# Exploring substitutions in an antibody Fv against Q0ATU2

The target was the protein with UniProt accession Q0ATU2: MLDKKARIRTSREYRNVFEKGKRLSGRFLIIYYVENALDNNRFGFITNKKIGMAVIRNRIKRQLRAIVREYQGQVKNKHDIVLVARAGIGKSSFEGMEKDYIAIMKKAGLFARNANKID

The starting antibody Fv was: VH: QVQLVQSGAEVKKPGSSVKVSCKASGYTFTSYYMHWVRQAPGQGLEWIGYINPSTGYTEYNQKFKDKATITADESTNTAYMELSSLRSEDTAVYYCARGDTWYPYFDYWGQGTLVTVSS VL: DIQMTQSPSTLSASVGDRVTITCSASSSISYMHWYQQKPGKAPKLLIYDASSLESGVPARFSGSGSGTEFTLTISSLQPDDFATYYCQQYNSYPLTFGQGTKVEVK

A model of the two together, with the target as the first chain:
């Protein structure tokens, strides 16, 4: 699980990312991201009812949190990042979500340079 | 049930102003953005702008930034769009449309308000 | 600004026909939607995120495409499907629509 300090917590914090941040889409995910004034990154996760029933949405959120935790050490600091599940994500595998996350984060320039860890 | 009900048709003289209302019901008004879209007679759709009802933040298509003023009243769940310095080319049907914060599509639309500008 | 160009502008078809409408974006986009509009009525969301059907939309409607080229298909045109169809990008502001494709009775 992500540490409490690494979570976007309030509606205002989420809306700041939406309104002031950059947006980039992958196959299964959208990311919104903006620099913050903290020493650390914060992550948020969004699904809506069009994705599926609550059980499915909660499973997707848990999977996305696990992916973010796996790679959080490679993310450049001082960013608020919101992951938004696209409609097709329910048909993806964990590996598919993971590959999509890696690709998006590379395109956004949010990974620190380490060619040996991301193939 | 989500509903967006707009004010009635208006006939205006050039140089005057008009204020169109859009009353929302069936959902949490401040959780969604309200967009305005126009359709001139026999023409396609043009996006005017949106408001975030919870903060009053607005975004405008530059084409309309000096023409339209979008506001919202949280206490009445009503969005407004005021058009100033009306000209004959402002004759159109004006729609309000609900936009999901994170999922950028218009899932519910008002019925439209015809504004006719004639001498 | 991202321009959305639909083809054709007008399409004459008969009930039962397979109908295909295309939408081209002036630059690569990730977000595009299809709306249906009947005379005197507001547009109605038909397909979101290029290929996902909105609730209550018949299965004869489908969407496909990515990047700059997108297609709306009606597999077997029904009387209720005579309308104007708009594509829309939500990738960047200003939000822009295609000019519309009118599907009319042959």
């Amino acid at each position: 699980m992500l540490d409490k300090k690494a979570r976007i917590r309030t509606s205002r914090e989420y809306r700041n990312v939406f309104e002031k941040g950059k947006r980039l889409s992958g196959r299964f995910l959208i990311i919104y991201y903006v620099e913050n004034a903290l020493d650390n990154n914060r992550f948020g996760f969004i699904t809506n009812k069009k994705i599926g029933m609550a059980v499915i949405r909660n499973r997707i959120k848990r999977q996305l949190r696990a992916i973010v935790r796996e790679y959080q050490g490679q993310v450049k600091n001082k960013h608020d990042i919101v992951l938004v599940a696209r409609a097709g994500i329910g048909k993806s595998s964990f590996e598919g979500m993971e590959k999509d996350y890696i690709a998006i984060m590379k395109k956004a320039g949010l990974f620190a340079r380490n060619a040996n860890k991301i193939d | 049930q989500v509903q967006l009900v707009q004010s009635g048709a208006e006939v205006k003289k050039p140089g005057s102003s008009v204020k169109v209302s859009c009353k929302a019901s069936g959902y949490t008004f401040t959780s969604y953005y309200m967009h305005w879209v126009r359709q001139a007679p026999g023409q396609g759709l043009e996006w005017i702008g949106y408001i975030n009802p919870s903060t009053g933040y607005t975004e405008y298509n530059q084409k309309f930034k000096d023409k339209a003023t979008i506001t919202a009243d949280e206490s009445t769940n009503t969005a407004y769009m005021e058009l100033s310095s009306l000209r004959s080319e402002d004759t159109a049907v004006y729609y309000c449309a609900r936009g999901d914060t994170w999922y950028p599509y218009f899932d519910y639309w008002g019925q439209g308000t015809l504004v006719t500008v004639s001498s | 600004d991202i321009q959305m160009t639909q083809s054709p502008s007008t399409l004459s078809a008969s009930v039962g026909d397979r109908v295909t409408i295309t939408c081209s974006a002036s630059s690569s986009i990730s977000y595009m939607h299809w709306y249906q509009q009947k005379p005197g009525k507001a547009p109605k969301l038909l397909i979101y995120d290029a290929s996902s059907l909105e609730s209550g939309v018949p299965a004869r409607f489908s969407g496909s495409g990515s990047g700059t080229e997108f297609t709306l298909t009606i597999s077997s045109l029904q009387p209720d499907d005579f309308a104007t169809y708009y594509c829309q990008q939500y990738n960047s502001y200003p939000l822009t629509f295609g000019q519309g494709t009118k599907v009319e009775v042959k």

All structures and binding outcomes described here came from computation, not measurement. Numbering runs sequentially along each chain; binder residues carry a VH or VL label, and unlabelled residues belong to the target.

## The site

The site centred on a hydrophobic patch formed by the strand residues Tyr32, Ile46, Val82 and Val84 and the helical residues Tyr14 and Phe18. VH Trp102, in CDR-H3, touched all of them, with VH Tyr103 packed alongside. Around the polar rim, Glu19 accepted hydrogen bonds from VH Tyr33 and VH Asn52, while Arg86 and Lys50 formed salt bridges with VL Asp49 and VL Glu54, respectively.

Each candidate was compared with the baseline, the best design up to that point.

## VH Thr101→Glu and VL Ser52→Tyr

With VH Thr101→Glu and VL Ser52→Tyr, the complex was predicted to be far less stable. VH Thr101 had rested against Phe18, and VL Ser52 had grazed Ala87. The candidate could not be placed reliably on the target, so its contacts offered no explanation, and the baseline stayed.

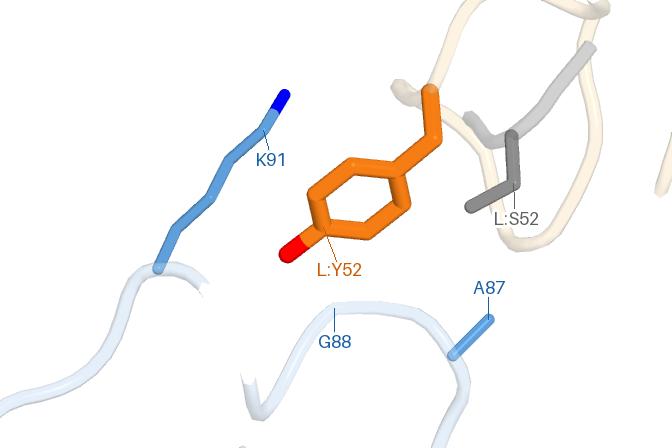
VL Ser52→Tyr near Ala87, Gly88 and Lys91, with the old side chain gray, the new one orange and target residues blue. Here and below, any dashes link polar atoms that lie close in one sampled model; the text goes by what most predictions agree on, which may be fewer bonds.

## VL Ser30→His

VL Ser30→His left the Fv a weaker predicted binder. The CDR-L1 serine had packed against Ser25 while its backbone hydrogen-bonded to Arg86. A bulkier ring may have fitted poorly there, though no trustworthy pose emerged to show it. Serine was kept.

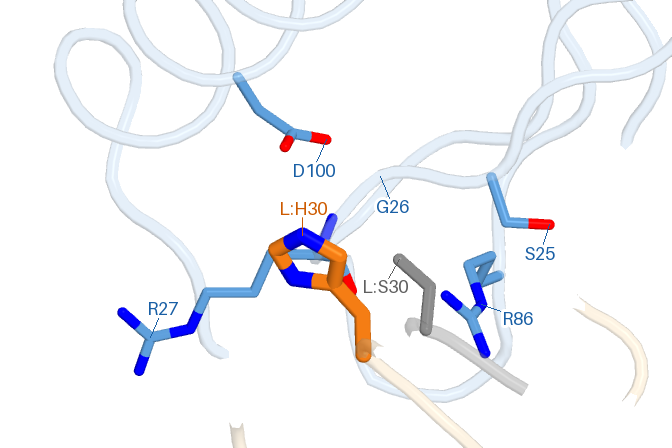
VL Ser30→His near Ser25, Gly26 and Arg86, with the old binder overlaid on the new pose.

## VH Glu59→Arg, Thr101→Glu and Tyr105→Glu

Carrying VH Glu59→Arg, VH Thr101→Glu and VH Tyr105→Glu, the binder formed a modelled interaction that was probably weaker than the baseline's. VH Glu59 had made no lasting contact, but VH Tyr105 had hydrogen-bonded to Asn48 and lain against Lys50. Losing that ring could have hurt, although the pose was uncertain and no substitution could be singled out. None was retained.

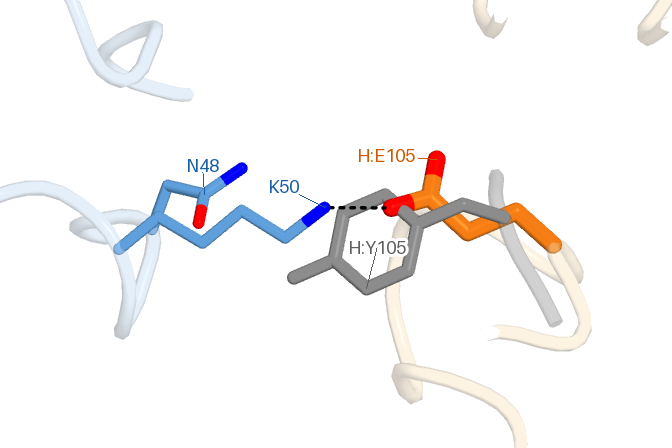
VH Tyr105→Glu beside Asn48 and Lys50.

## VL Tyr93→Trp

Once the binder acquired VL Tyr93→Trp, the computed complex was more stable. The CDR-L3 tyrosine had only brushed Phe18, and the larger tryptophan made no consistent target contact, so direct contacts did not explain the gain. This candidate became the baseline.

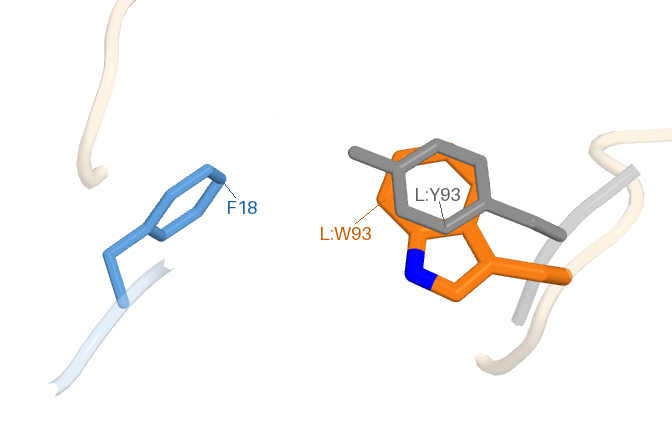
VL Tyr93→Trp shown with Phe18.

## VH Tyr108→Val and VL Ser52→Tyr

VH Tyr108→Val and VL Ser52→Tyr made the Fv a stronger predicted binder. Where serine had scarcely reached Ala87, VL Tyr52 packed against the loop at Ala87 and Gly88 and hydrogen-bonded to the Gly88 backbone. VL Tyr48 lost its own contact with Ala87.

VH position 108 had no persistent contact before or after. The new tyrosine's reach was therefore a plausible explanation, though it was not tested alone. Both substitutions were carried forward.

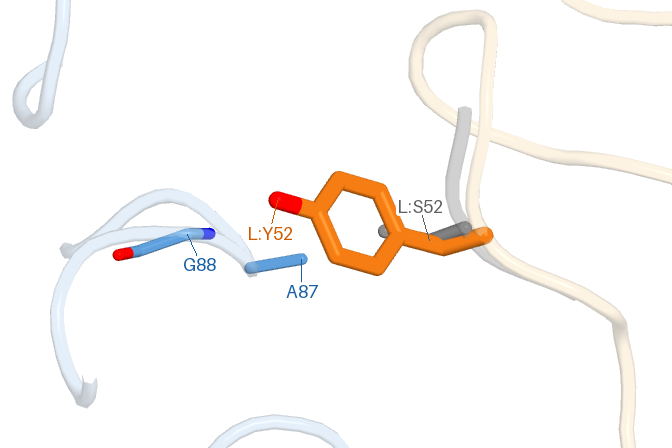
VL Ser52→Tyr beside Ala87 and Gly88.

## VH Glu59→Arg

With VH Glu59→Arg, the modelled interaction roughly matched the baseline's. Unlike glutamate, the CDR-H2 arginine donated a hydrogen bond to the Glu19 backbone. Nearby contacts shifted too: Arg15 traded its bonds to the VH Thr30 and VH Ser31 backbones for one to VH Ser54. Gains and losses may have cancelled, and the baseline stood.

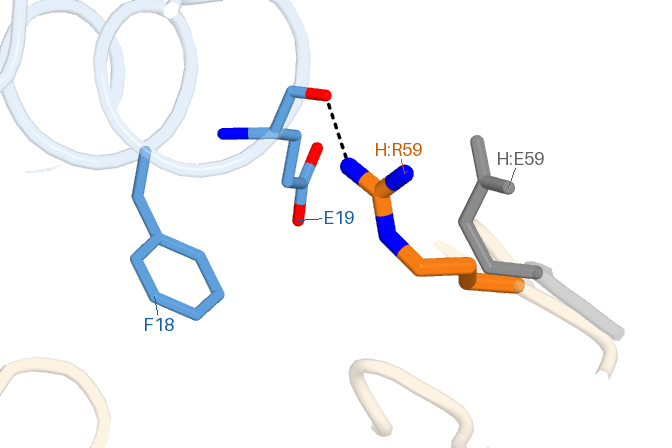
VH Glu59→Arg near Phe18 and Glu19.

## VH Thr101→Glu

When the binder took on VH Thr101→Glu alone, the complex was predicted to be less stable. Threonine had packed against Phe18, whereas glutamate merely skimmed Phe18 and Tyr32, and VH Tyr33 also lost its hold on Phe18. In this setting, the substitution seemingly put a charge beside a hydrophobic patch without a partner. It was not kept.

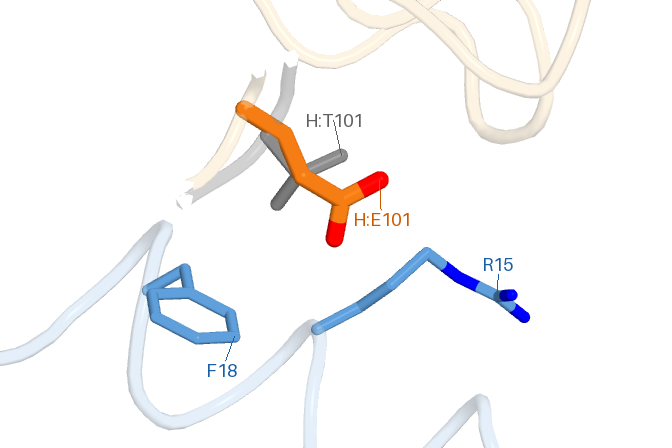
VH Thr101→Glu near Arg15 and Phe18.

## VH Thr30→Asp, Thr101→Glu and Phe106→Met

VH Thr30→Asp, VH Thr101→Glu and VH Phe106→Met together left a weaker predicted binder. VH Glu101 preserved the packing against Phe18, and VH position 106 still lacked a regular contact. However, the backbone bonds from VH positions 30 and 31 to Arg15 disappeared, and neither new carboxylate formed a salt bridge with it, which may have contributed. The baseline was unchanged.

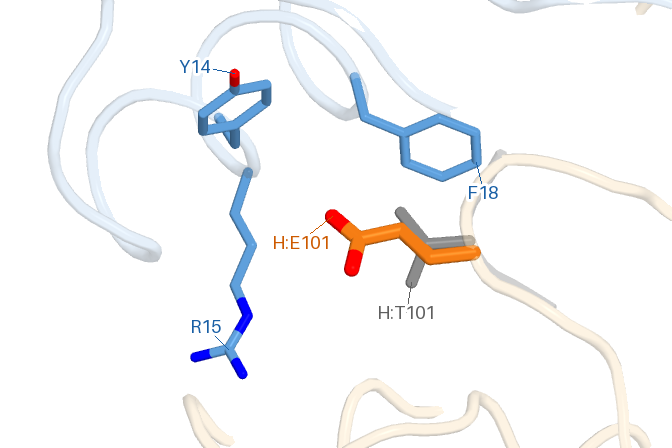
VH Thr101→Glu with Tyr14, Arg15 and Phe18.

## VH Ser31→Gln

Carrying VH Ser31→Gln, the Fv was computed to bind about as well as the baseline. The CDR-H1 backbone bond to Arg15 gave way to a glancing touch. New hydrogen bonds from VH Ser54 to Arg15 and VH Tyr105 to Asn48 perhaps compensated. Serine stayed.

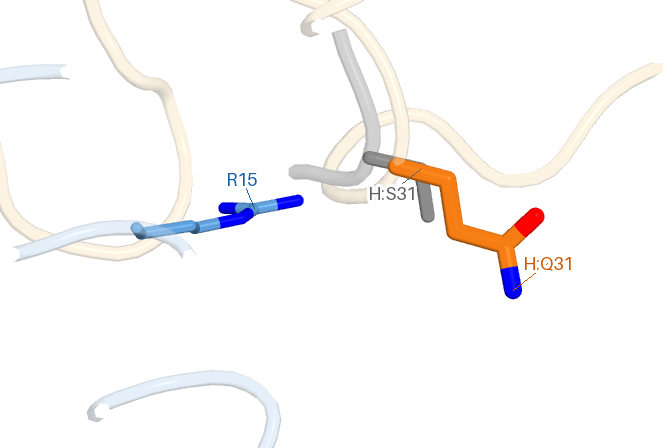
VH Ser31→Gln beside Arg15.

## VH Glu59→Arg, Thr101→Glu and Pro104→Gly, with VL Asp49→Glu

After the binder acquired VH Glu59→Arg, VH Thr101→Glu, VH Pro104→Gly and VL Asp49→Glu, the predicted complex was far more stable. VH Glu101 now formed a salt bridge with Arg15 while packing against Phe18, and VH Arg59 bonded to the Glu19 backbone. The longer VL Glu49 kept the Arg86 salt bridge, adding packing against Arg86 and Ala87 and a bond to the Ala87 backbone.

VH Pro104 had lightly touched Arg23, and glycine made no lasting contact. Removing the rigid proline may have let CDR-H3 bring VH Glu101 to its partner, but no candidate isolated that effect. All four substitutions entered the baseline.

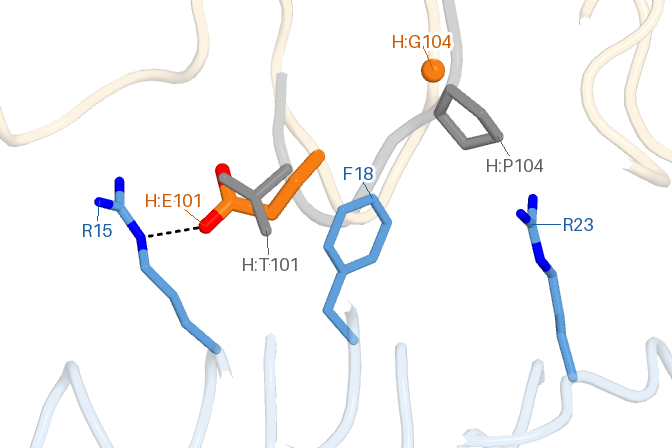
VH Thr101→Glu and VH Pro104→Gly with Arg15, Phe18 and Arg23.

## VH Ser31→Gln and Tyr103→Ser

VH Ser31→Gln and VH Tyr103→Ser left the Fv a far weaker predicted binder. VH Tyr103 had covered Ile46, Asn48, Val84 and Ala85 and bonded to the Ala85 backbone; serine offered only a hydrogen bond to Asn48. Arg15 also lost its bonds to VH positions 31 and 101. Since VH Ser31→Gln had been neutral on an earlier baseline, the missing ring was the likelier cause. Both were dropped.

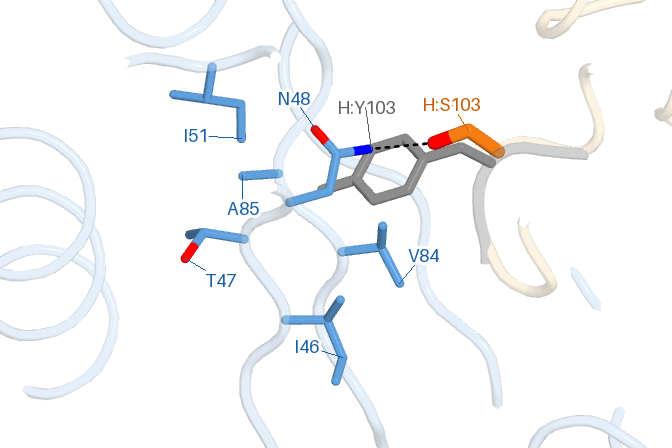
VH Tyr103→Ser with Ile46, Asn48, Val84 and Ala85.

## VH Ser54→Asp and Glu101→Asp, with VL Tyr52→Gln and Glu54→Phe

Carrying VH Ser54→Asp, VH Glu101→Asp, VL Tyr52→Gln and VL Glu54→Phe, the binder formed a much weaker modelled interaction. VH Ser54 had hardly touched Arg15, but the two glutamates had supplied salt bridges to Arg15 and Lys50, and the tyrosine had held Ala87 and Gly88. Disturbing these together may have been too much, though no dependable pose showed how. The baseline remained.

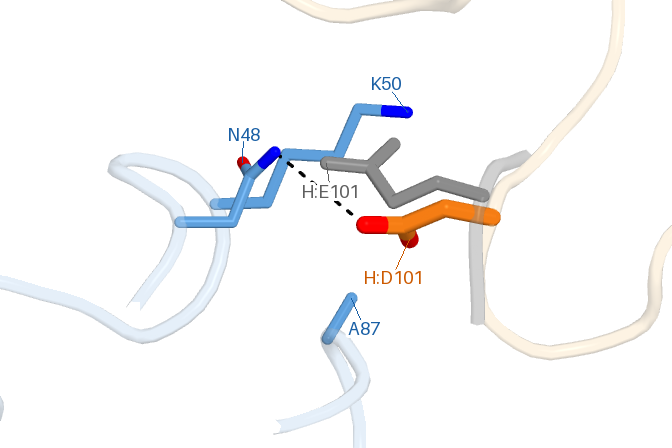
VH Glu101→Asp with Asn48, Lys50 and Ala87, the old binder overlaid on the new pose.

## VH Gly99→Thr and Phe106→Met, with VL Ser92→Asp and Trp93→Tyr

With VH Gly99→Thr, VH Phe106→Met, VL Ser92→Asp and VL Trp93→Tyr, the complex was expected to be slightly more stable. The first three positions made no sustained target contact before or after. VL Trp93 had by then settled against Phe18; the restored tyrosine only grazed it, while VL Tyr90 gained packing there. This exchange did not clearly explain the small gain. All four were carried forward.

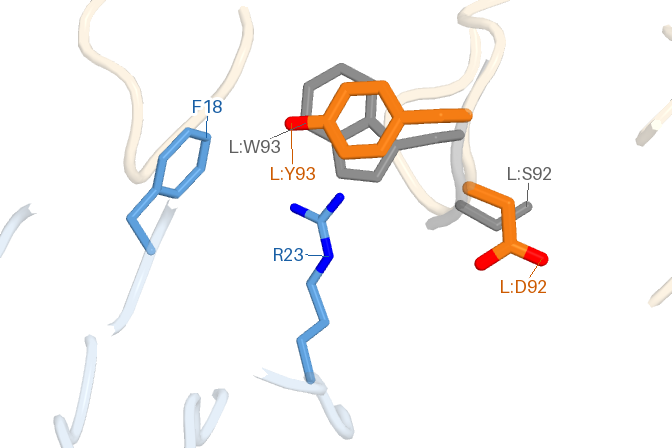
VL Trp93→Tyr and VL Ser92→Asp with Phe18 and Arg23.

## VH Tyr57→Phe and VL Glu49→Asp

VH Tyr57→Phe and VL Glu49→Asp left the Fv about as good a predicted binder. Phenylalanine lay against Glu19 as tyrosine had, suggesting the hydroxyl was dispensable. VL Asp49 gave up glutamate's extra packing and Ala87 bond but kept the Arg86 salt bridge. Neither was adopted.

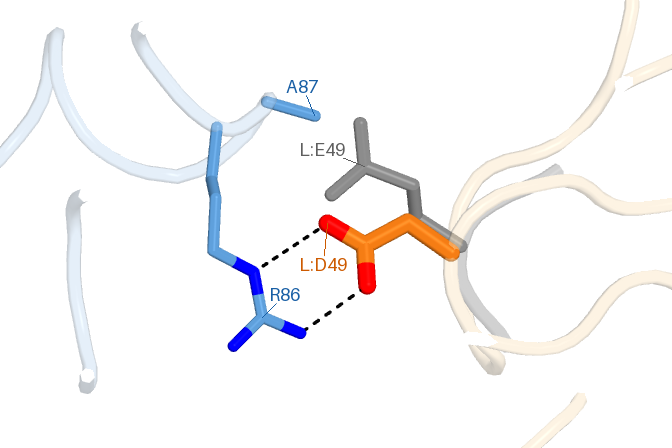
VL Glu49→Asp beside Arg86 and Ala87.

## VH Thr99→Ala and VL Glu49→Asp

Carrying VH Thr99→Ala and VL Glu49→Asp, the binder formed a computed interaction comparable to the baseline's. Neither residue at VH position 99 steadily engaged the target, and aspartate again preserved the Arg86 salt bridge, which apparently sufficed. The baseline held.

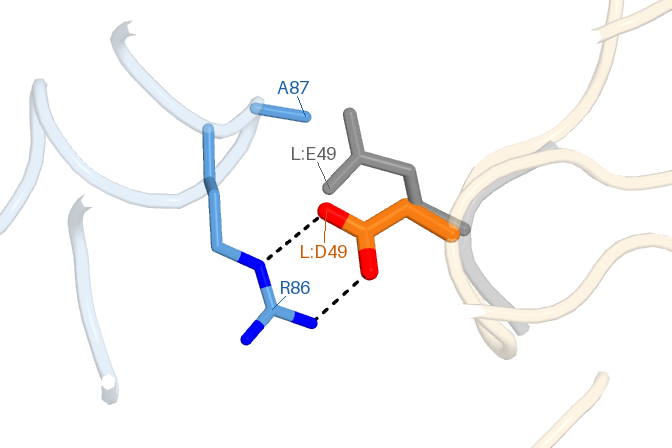
VL Glu49→Asp shown with Arg86 and Ala87.

## VL Glu49→Asp and Asp92→Glu

Given VL Glu49→Asp and VL Asp92→Glu, the complex was predicted to be about as stable as before. The Arg86 salt bridge persisted, while the lengthened VL Glu92 just reached Arg23 without forming one. Neither substitution was kept.

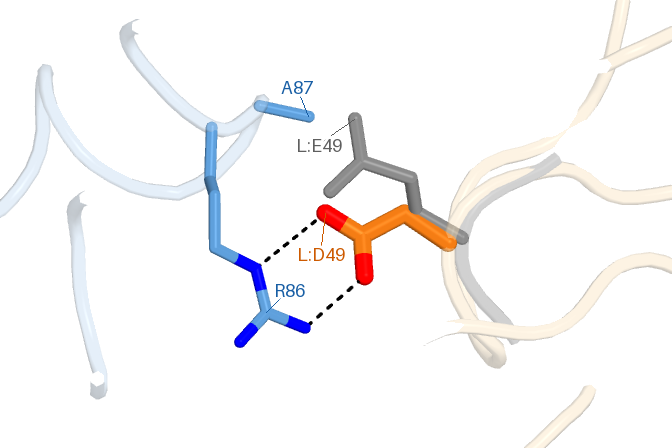
VL Glu49→Asp near Arg86 and Ala87.

## The resulting design

The best design carried VH Glu59→Arg, Gly99→Thr, Thr101→Glu, Pro104→Gly, Phe106→Met and Tyr108→Val, plus VL Asp49→Glu, Ser52→Tyr and Ser92→Asp. It was predicted to bind far better than the starting Fv, with a confidently modelled interface.

Its sequence was: VH: QVQLVQSGAEVKKPGSSVKVSCKASGYTFTSYYMHWVRQAPGQGLEWIGYINPSTGYTRYNQKFKDKATITADESTNTAYMELSSLRSEDTAVYYCARTDEWYGYMDVWGQGTLVTVSS VL: DIQMTQSPSTLSASVGDRVTITCSASSSISYMHWYQQKPGKAPKLLIYEASYLESGVPARFSGSGSGTEFTLTISSLQPDDFATYYCQQYNDYPLTFGQGTKVEVK

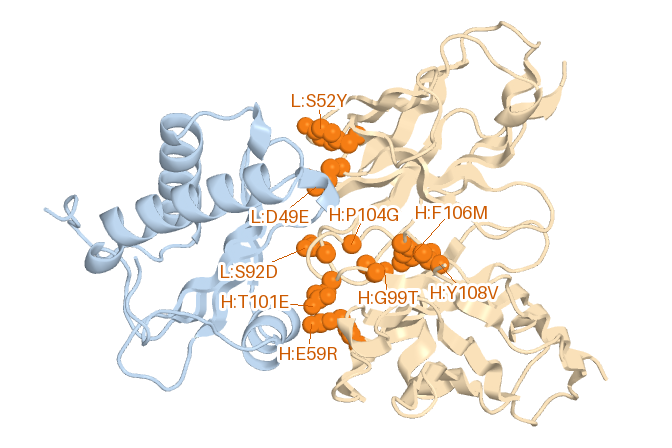
The whole final complex, with the target pale blue, the binder pale orange and side chains that differ from the start as orange spheres.

## What this target wanted

The predictions favored large aromatics at the centre: VH Trp102, which was never varied, on the hydrophobic patch, and VH Tyr103 across Ile46, Asn48 and Val84. Tyrosines also suited the edges, with VH Tyr33 against Phe18 and Glu19, VH Tyr105 at Asn48 and Lys50, and VL Tyr52 at Ala87.

Around the rim, they favored acids that could reach a basic partner. VL Glu54 paired with Lys50, and either aspartate or glutamate at VL position 49 served Arg86. VH Glu101 paired with Arg15 only after a combined change that included VH Gly104; introduced alone, it weakened predicted binding.

The predictions argued against an unpaired charge beside Phe18, histidine in place of the small VL Ser30 and, judging from combined substitutions, shrinking VH Tyr103 or disturbing several rim contacts at once.